Client: The target is SecA, the protein translocase subunit, from Pseudomonadota, possibly one domain of it. SecA is the motor protein that helps drive proteins across the bacterial inner membrane. The binder is a nanobody of 119 residues. Both chains are numbered sequentially from their first residue, so these are not antibody-scheme numbers.
Target sequence: MVNIINAMEPEIEKLSDEELKGKTAEFRARLEKGEVLENLIPEAFAVVREASKRVFGMRHFDVQLLGGMVLNERCIAEMRTGEGKTLTATLPAYLNALTGKGVHVVTVNDYLAQRDAENNRPLFEFLGLTVGINLPGMPAPAKREAYAADITYGTNNEYGFD
Starting nanobody: QVQLQESGGGLVQAGGSLRLSCAASGITIRKYTLAWYRQTPGKQRERIAIIGSRGYTHYVDSVKGRFTISRDDAKNTMYLQMNSLIPEDTAVYYCNLRDQEGYYIYDFWGRGTQVTVSS

In silico complex, binder last:
Amino acid sequence: MVNIINAMEPEIEKLSDEELKGKTAEFRARLEKGEVLENLIPEAFAVVREASKRVFGMRHFDVQLLGGMVLNERCIAEMRTGEGKTLTATLPAYLNALTGKGVHVVTVNDYLAQRDAENNRPLFEFLGLTVGINLPGMPAPAKREAYAADITYGTNNEYGFD
Amino acid sequence: QVQLQESGGGLVQAGGSLRLSCAASGITIRKYTLAWYRQTPGKQRERIAIIGSRGYTHYVDSVKGRFTISRDDAKNTMYLQMNSLIPEDTAVYYCNLRDQEGYYIYDFWGRGTQVTVSS
């Protein structure tokens, strides 16, 4: 698992920015051809790690890769935000966004939903995904736009109302 | 000792332009991600533009198309070209360099430069 992801790093590091972004379309095409999402985990996590290195200058540690796999097995991430922990959640968020069904990242409050969405937006947009934010009091057109995104940040209360 | 020093701020009329510079010393910026932040009184510091070591850039919607972040690694300097300025751009602008060391993320900050856009 982590060893497989780390073994991919030299090849993933050789990709241009355009080639790295293009992995999203490649993964989606493989899913359309019947490849199961679980088979993509090592390569998808390696791609997100490399993108994070290029966009933020931050490389996921082995423990963050493990944390991403655990979060992926449970449900869409309810990790508390802090140094390094929001970066861990980007791994399963990216992976599950590949399905095109939309991913809901649940935070404990609206402030954290906005902060985490805006902090991670450069990474997800580098990889060709859209990011939405679902906040209390948003007009219905804005909520529909947020839910149309590949990845949407919000709290349990907002997802329950929508 | 790592130091970041912003310059180029000031008073400008709406519709005008400014170019901010961030000169680094005590560190070579080439391998690091750099960013511009801004802060208005009573609000939290906001990242408005980021530039990766390989040149990837990203902007928040409020400045996209008007601001351009760039880096000159040979001069150890980052820039922010600010065009079509509006009064809402009034803020203290900070440059940022992010360094990851082991499990720790270190942010280095400049002292900030004031930008005031008059209507």
How does the starting design sit?

Consultant: Its CDR2 does much of the work, lying against target helices. Binder I50 rests on the target's F56 and P122. Binder Y56 covers V55, P122 and F126 and hydrogen-bonds to the backbone of P122 and F126. H58 reaches R121, P122 and E125. Binder R54 forms salt bridges with the target's D17 and E50, although the target's own R54 puts a like charge nearby. In CDR1, T33 meets F56 and hydrogen-bonds to the backbone of V55, F56 and G57. In CDR3, R98 and I105 sit on M58, Q100 touches M58 and F61 and bonds to the backbone of R59, and Y103 rests on F61. From the framework, Q44 bonds to Y111 and R47 to the backbone of N119. All of this, and every outcome we discuss, is a computed prediction drawn from a modelled interface, not a measurement.

Client: Take a design with three substitutions: R to D at position 54 and Y to P at position 56, both in CDR2, and R to L at position 98 in CDR3. What happens?

Consultant: It is predicted to diminish binding sharply, so the parent sequence stays as it was. The model finds no reliable placement for any of the three new side chains, so their contacts can't be read. One likely contributor is charge: aspartate is negative, and the arginine it replaces pairs with the acidic D17 and E50. The three changes can't be separated.

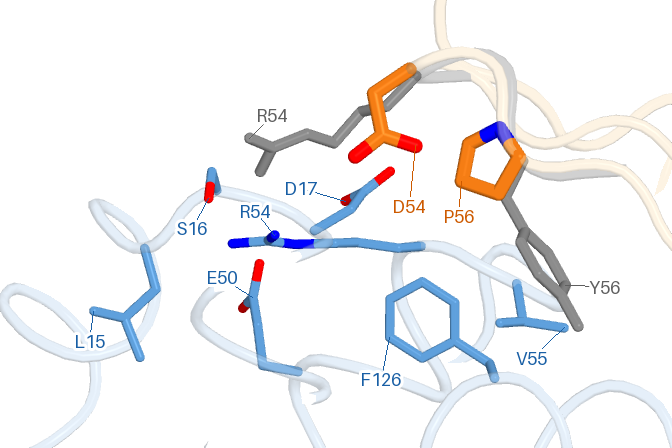
Close-up of R54D and Y56P, laid onto the earlier design's pose, near target residues D17, E50, V55 and F126, with old side chains gray, new ones orange and the target blue. Throughout, dashed lines are the polar contacts of just the one model drawn; the discussion ignores those that don't recur across predictions.

Client: From the same parent, consider T to L at position 33, H to R at position 58 and Q to L at position 100, one in each CDR.

Consultant: That design is expected to hurt binding badly, and the parent sequence is kept. Again the predicted placement is too uncertain to show what replaces the old contacts. At position 100, leucine's side chain can't hydrogen-bond, so the glutamine's bond to the backbone of R59 would probably go. How much each substitution matters is unknown.

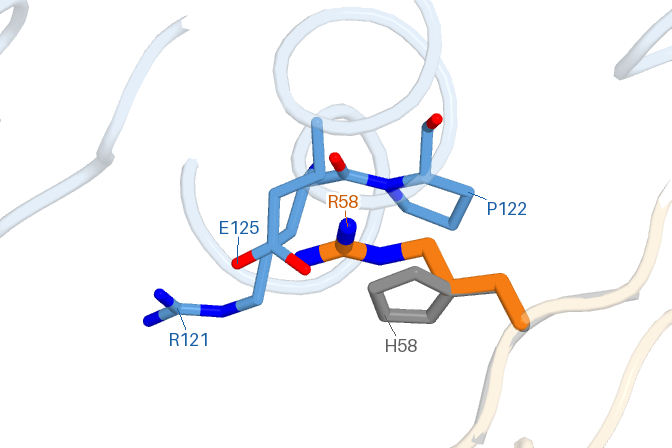
Close-up of H58R, laid onto the earlier design's pose, near target residues R121, P122 and E125.

Client: What about R to H at position 54 together with Y to P at position 103 in CDR3?

Consultant: The pair is predicted to diminish binding, a plain loss rather than a severe one. The parent sequence stands. H54 holds no steady contact with the target, and P103 only grazes F61, where the tyrosine rested firmly. Y56 also loses its bond to the backbone of F126. Histidine is shorter than arginine and usually carries little charge, which may explain the lost grip on the acidic residues.

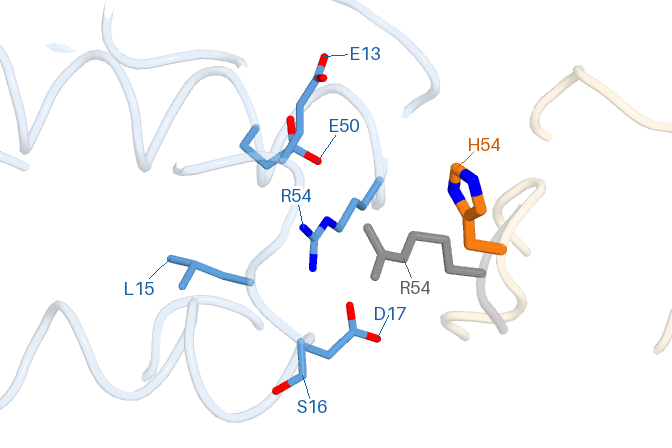
Close-up of R54H near target residues D17, E50 and R54.

Client: Now Y to W at position 56, D to N at position 99 and Y to E at position 103. Position 99 is in CDR3 and has no steady contact in the parent.

Consultant: This design is predicted to boost binding, and it becomes the parent sequence. W56 still covers V55, P122 and F126 but gives up the tyrosine's backbone hydrogen bonds. N99 lightly meets G57, and E103 touches F61 more weakly than the tyrosine did. The gains appear elsewhere: binder R54 now bonds to the backbone of E13 and L15, and Q100 forms a backbone-to-backbone bond with G57. Those added bonds may account for the improvement, but no single substitution can claim it.

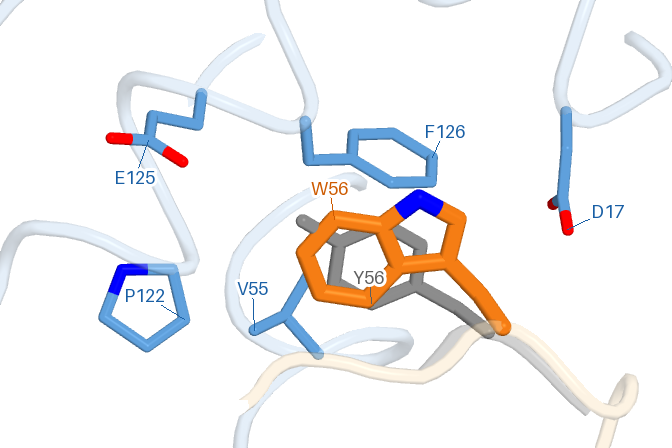
Close-up of Y56W near target residues V55, P122 and F126.

Client: On that new parent, try R to Y at position 54 and I to Y at position 105, the CDR3 residue resting on M58.

Consultant: Binding is expected to suffer heavily, so the parent sequence is unchanged. Neither tyrosine gets a trustworthy placement. Tyrosine lacks arginine's positive charge, which probably suits a surface that includes D17 and E50. The part played by position 105 is unclear.

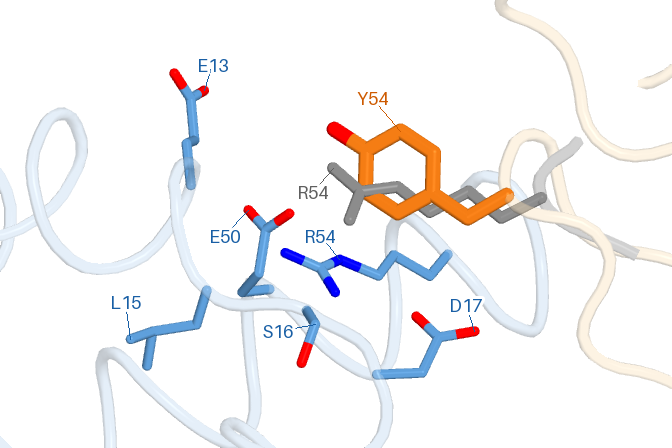
Close-up of R54Y near target residues E13, L15, D17 and E50.

Client: And I to V at position 50 in CDR2, with I to Q at position 105?

Consultant: The design is predicted to diminish binding by a large margin, and the parent sequence remains. V50 leaves F56 and only brushes V55 and P122, perhaps because valine is smaller than isoleucine. Q105 still rests on M58. H58 loses its contact with E125, and Q100 loses its backbone bond with G57.

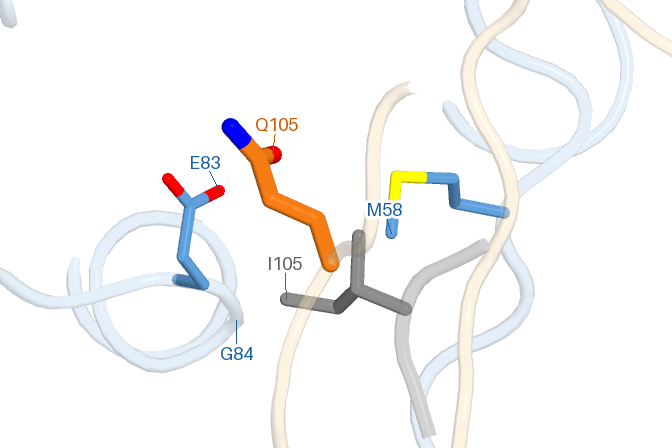
Close-up of I105Q, with the old binder laid onto the new pose, near target residue M58.

Client: Suppose position 50 goes from I to L instead, while position 54 goes from R to I.

Consultant: This is also expected to hurt a great deal, and the parent sequence holds. The model can't place either side chain with confidence. Isoleucine at 54 has neither charge nor hydrogen-bonding ability, so it can't replace arginine's bonds to the backbone of E13 and L15. Whether leucine at 50 adds to the damage can't be told.

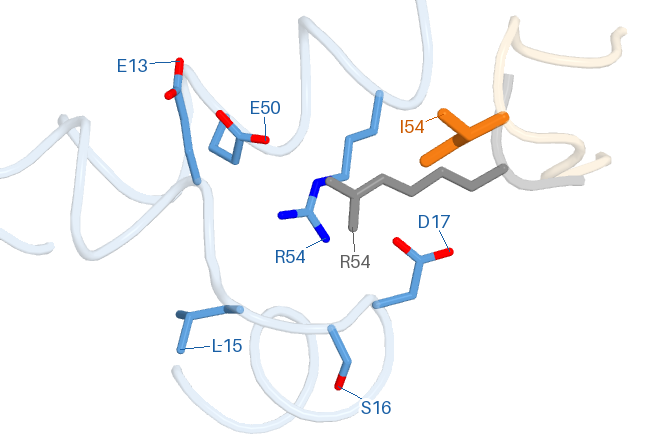
Close-up of R54I near target residues E13, L15, D17 and E50.

Client: What of R to Y at position 54, Q to R at position 100 and I to L at position 105?

Consultant: A large loss is predicted, and the parent sequence stays. No reliable contacts emerge for the three. One plausible problem is that R100 brings a positive charge close to the target's R59, where glutamine is neutral. Tyrosine at 54 already featured in another failing design, so the blame remains shared.

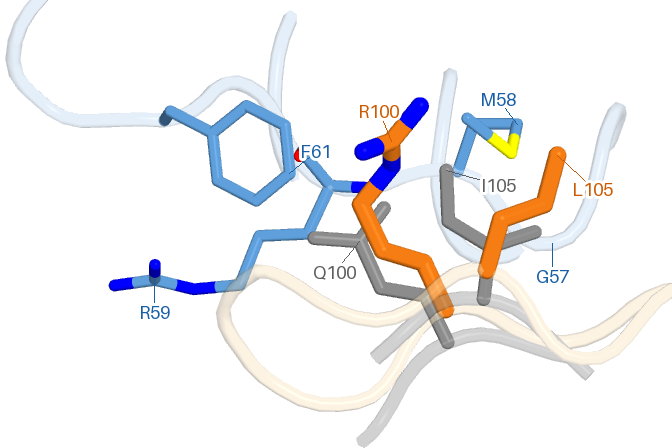
Close-up of Q100R and I105L, laid onto the earlier design's pose, near target residues M58, R59 and F61.

Client: Next, G to D at position 52, R to P at position 54 and R to M at position 98. G52 lies in CDR2 and just meets the target's R54.

Consultant: This design is predicted to diminish binding, though less drastically, so the parent sequence is retained. The binder adopts a different pose, in which D52 and P54 both lie against F61 while M98 still rests on M58. Proline can't supply arginine's charge or side-chain hydrogen bonds, which may be why the old arrangement isn't kept.

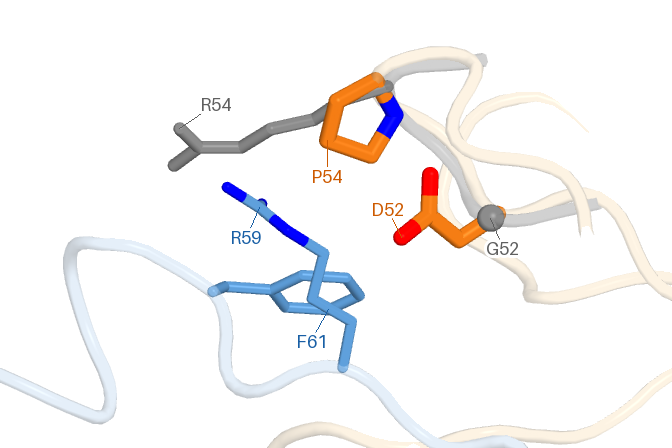
Close-up of G52D and R54P, with the old binder laid onto the new pose, near target residues R59 and F61.

Client: How about R to E at position 54 with R to P at position 98?

Consultant: It is expected to hurt binding severely, leaving the parent sequence in place. Neither new residue has a dependable position. Like aspartate, glutamate puts a negative charge near D17 and E50, a likely source of repulsion. The proline at 98 may matter too.

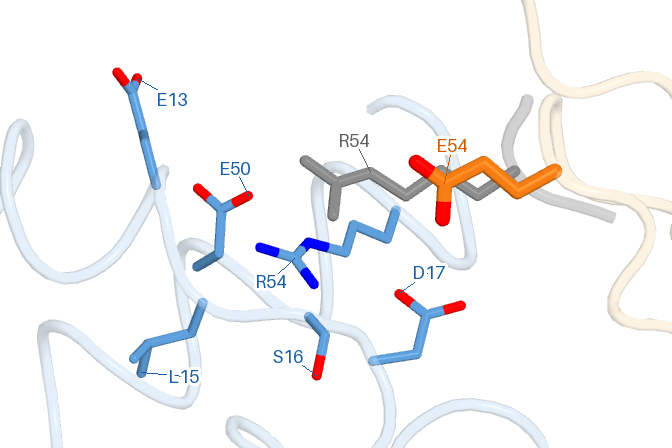
Close-up of R54E near target residues E13, D17, E50 and R54.

Client: A gentler set, chemically: S to H at position 53, R to K at position 54 and E to D at position 103.

Consultant: Even so, the design is predicted to diminish binding, by a plain margin, and the parent sequence continues. K54 keeps the positive charge and the bond to the backbone of L15, but loses the bond to E13 and the contact with the target's R54. H53 and D103 touch about as lightly as their predecessors. T33 gains a bond to the backbone of the target's R54, while H58 loses contact with E125. Lysine has fewer hydrogen-bonding groups than arginine, which may explain the missing bond.

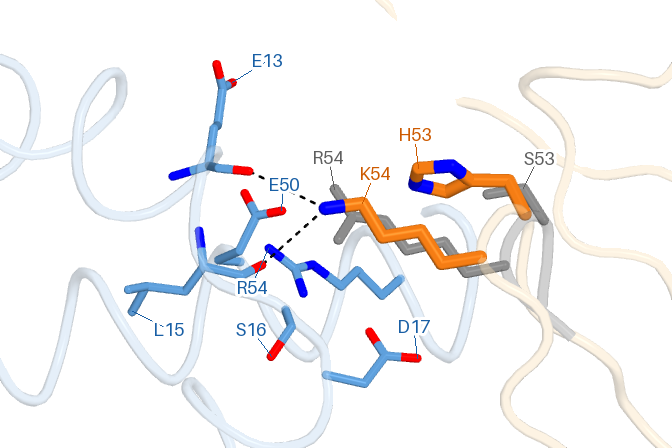
Close-up of S53H and R54K near target residues E13, L15 and R54.

Client: Consider T to D at position 33, R to A at position 98 and I to M at position 105.

Consultant: Binding is predicted to fall sharply, and the parent sequence is kept. The new side chains can't be placed reliably. Aspartate would set a charge where threonine rests on the hydrophobic F56, probably a poor match. The substitutions at 98 and 105 remain possible contributors.

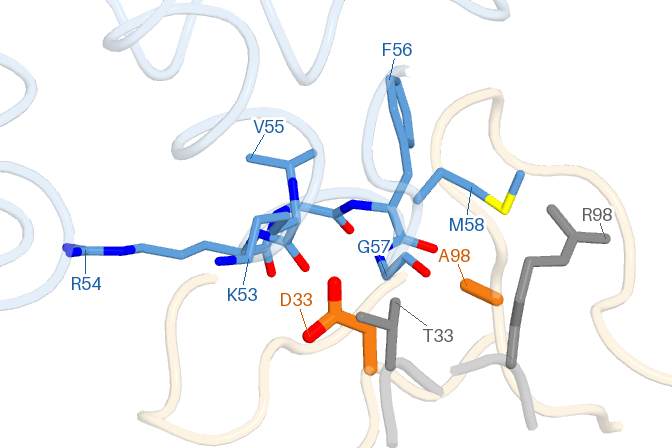
Close-up of T33D and R98A, laid onto the earlier design's pose, near target residues V55, F56, G57 and M58.

Client: What if position 33 goes from T to V and position 56 from W back to Y?

Consultant: The pair is expected to help, and this design becomes the parent sequence. V33 gives up threonine's bond to the backbone of G57 but now covers V55, F56 and G57. Y56 keeps V55 and F126 and swaps its packing against P122 for a hydrogen bond to that residue's backbone. R98 also gains contact with G57. Valine's hydrophobic side chain probably suits V55 and F56, though the two substitutions aren't tested apart.

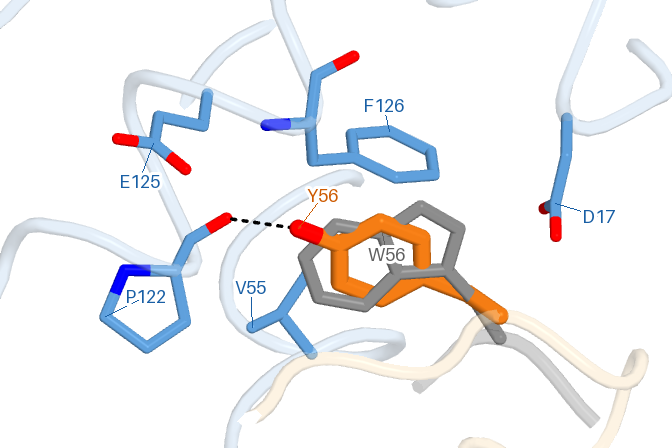
Close-up of W56Y near target residues V55, P122 and F126.

Client: From here, G to T at position 52 and E to Y at position 103?

Consultant: The design is predicted to diminish binding greatly, so the parent sequence stands. T52 does gain contact with the target's R54 and V55, and Y103 stays on F61. Q44 and Q100 also pick up contacts, with Y111 and M58. Against that, binder R54 loses its bond to E13, R98 leaves G57 and I105 leaves M58. Threonine is bulkier than glycine and may disturb its neighbours, but the contacts don't settle it.

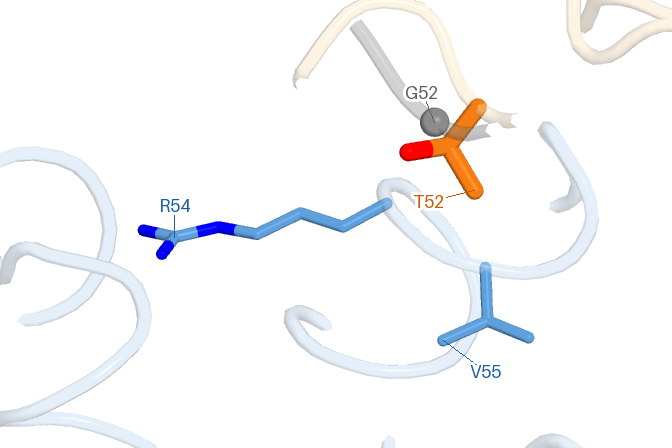
Close-up of G52T near target residues R54 and V55.

Client: And Y to V at position 56 with E to N at position 103?

Consultant: A large loss is expected here as well, with the parent sequence unchanged. V56 touches only F126, losing V55 and the bond to the backbone of P122. Valine has no aromatic ring or hydroxyl, which likely explains that. N103 stays on F61. Binder R54 gains a salt bridge with D17 but loses its bond to E13, and R98 leaves G57.

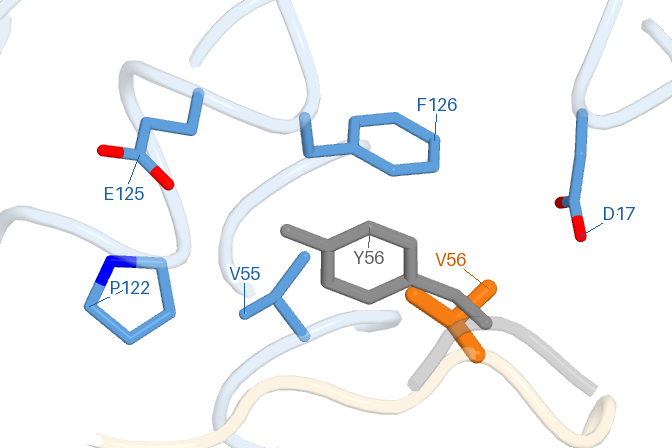
Close-up of Y56V near target residues V55, P122 and F126.

Client: Then Y to W at position 56 again, this time with N to Y at position 99.

Consultant: In this setting the design is predicted to hurt binding badly, and the parent sequence holds. W56 regains P122 but loses the backbone hydrogen bond. Y99 has no steady contact, H58 leaves R121, and Q100 loses its backbone bond with G57. Tryptophan also appears in an improved design, so it can't be called harmful in itself. The bulkier residue at 99 may be part of the trouble.

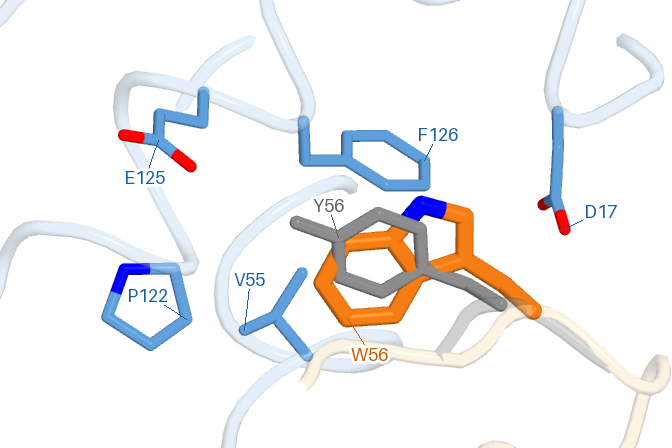
Close-up of Y56W near target residues V55, P122, E125 and F126.

Client: Which sequence leads overall, and how does it differ from the start?

Consultant: The leader is the design that brought in V33 and restored Y56. Compared with the start it carries T to V at position 33, D to N at position 99 and Y to E at position 103. It is predicted to bind better than the starting design, with moderate confidence in the interface.
Final nanobody: QVQLQESGGGLVQAGGSLRLSCAASGITIRKYVLAWYRQTPGKQRERIAIIGSRGYTHYVDSVKGRFTISRDDAKNTMYLQMNSLIPEDTAVYYCNLRNQEGEYIYDFWGRGTQVTVSS

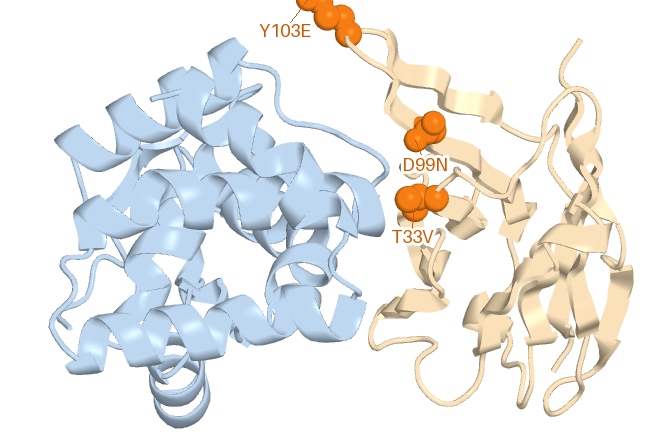
The whole final complex, with the target pale blue, the binder pale orange and the side chains that differ from the start shown as orange spheres.

Client: So what does this target want from a binder?

Consultant: The predictions most consistently favor arginine at position 54, close to D17, E50 and the backbone of E13 and L15. Acidic, aromatic, aliphatic, proline, histidine and even lysine replacements all appear in weaker designs, though always alongside other changes. Position 56 favors an aromatic residue against V55 and F126. Tyrosine adds a backbone bond, tryptophan's value depends on its surroundings, and valine and proline occur only in losing designs.

Position 33 seems to suit a compact hydrophobic residue facing V55 and F56, and a charge there looks risky. Isoleucine at 50 is worth keeping, since valine and leucine both come with large losses. In CDR3, the predictions favor keeping R98 and I105 near M58, and a neutral, hydrogen-bonding glutamine at 100 beside R59. Glutamate at 103 and asparagine at 99 belong to the leading design, but their separate effects are unknown. It also seems wise to leave glycine at 52 and histidine at 58, on thinner evidence. Above all, avoid negative charge at 54, and don't judge a substitution by its own contacts alone: several losing designs gain contacts in one place while giving up bonds in another.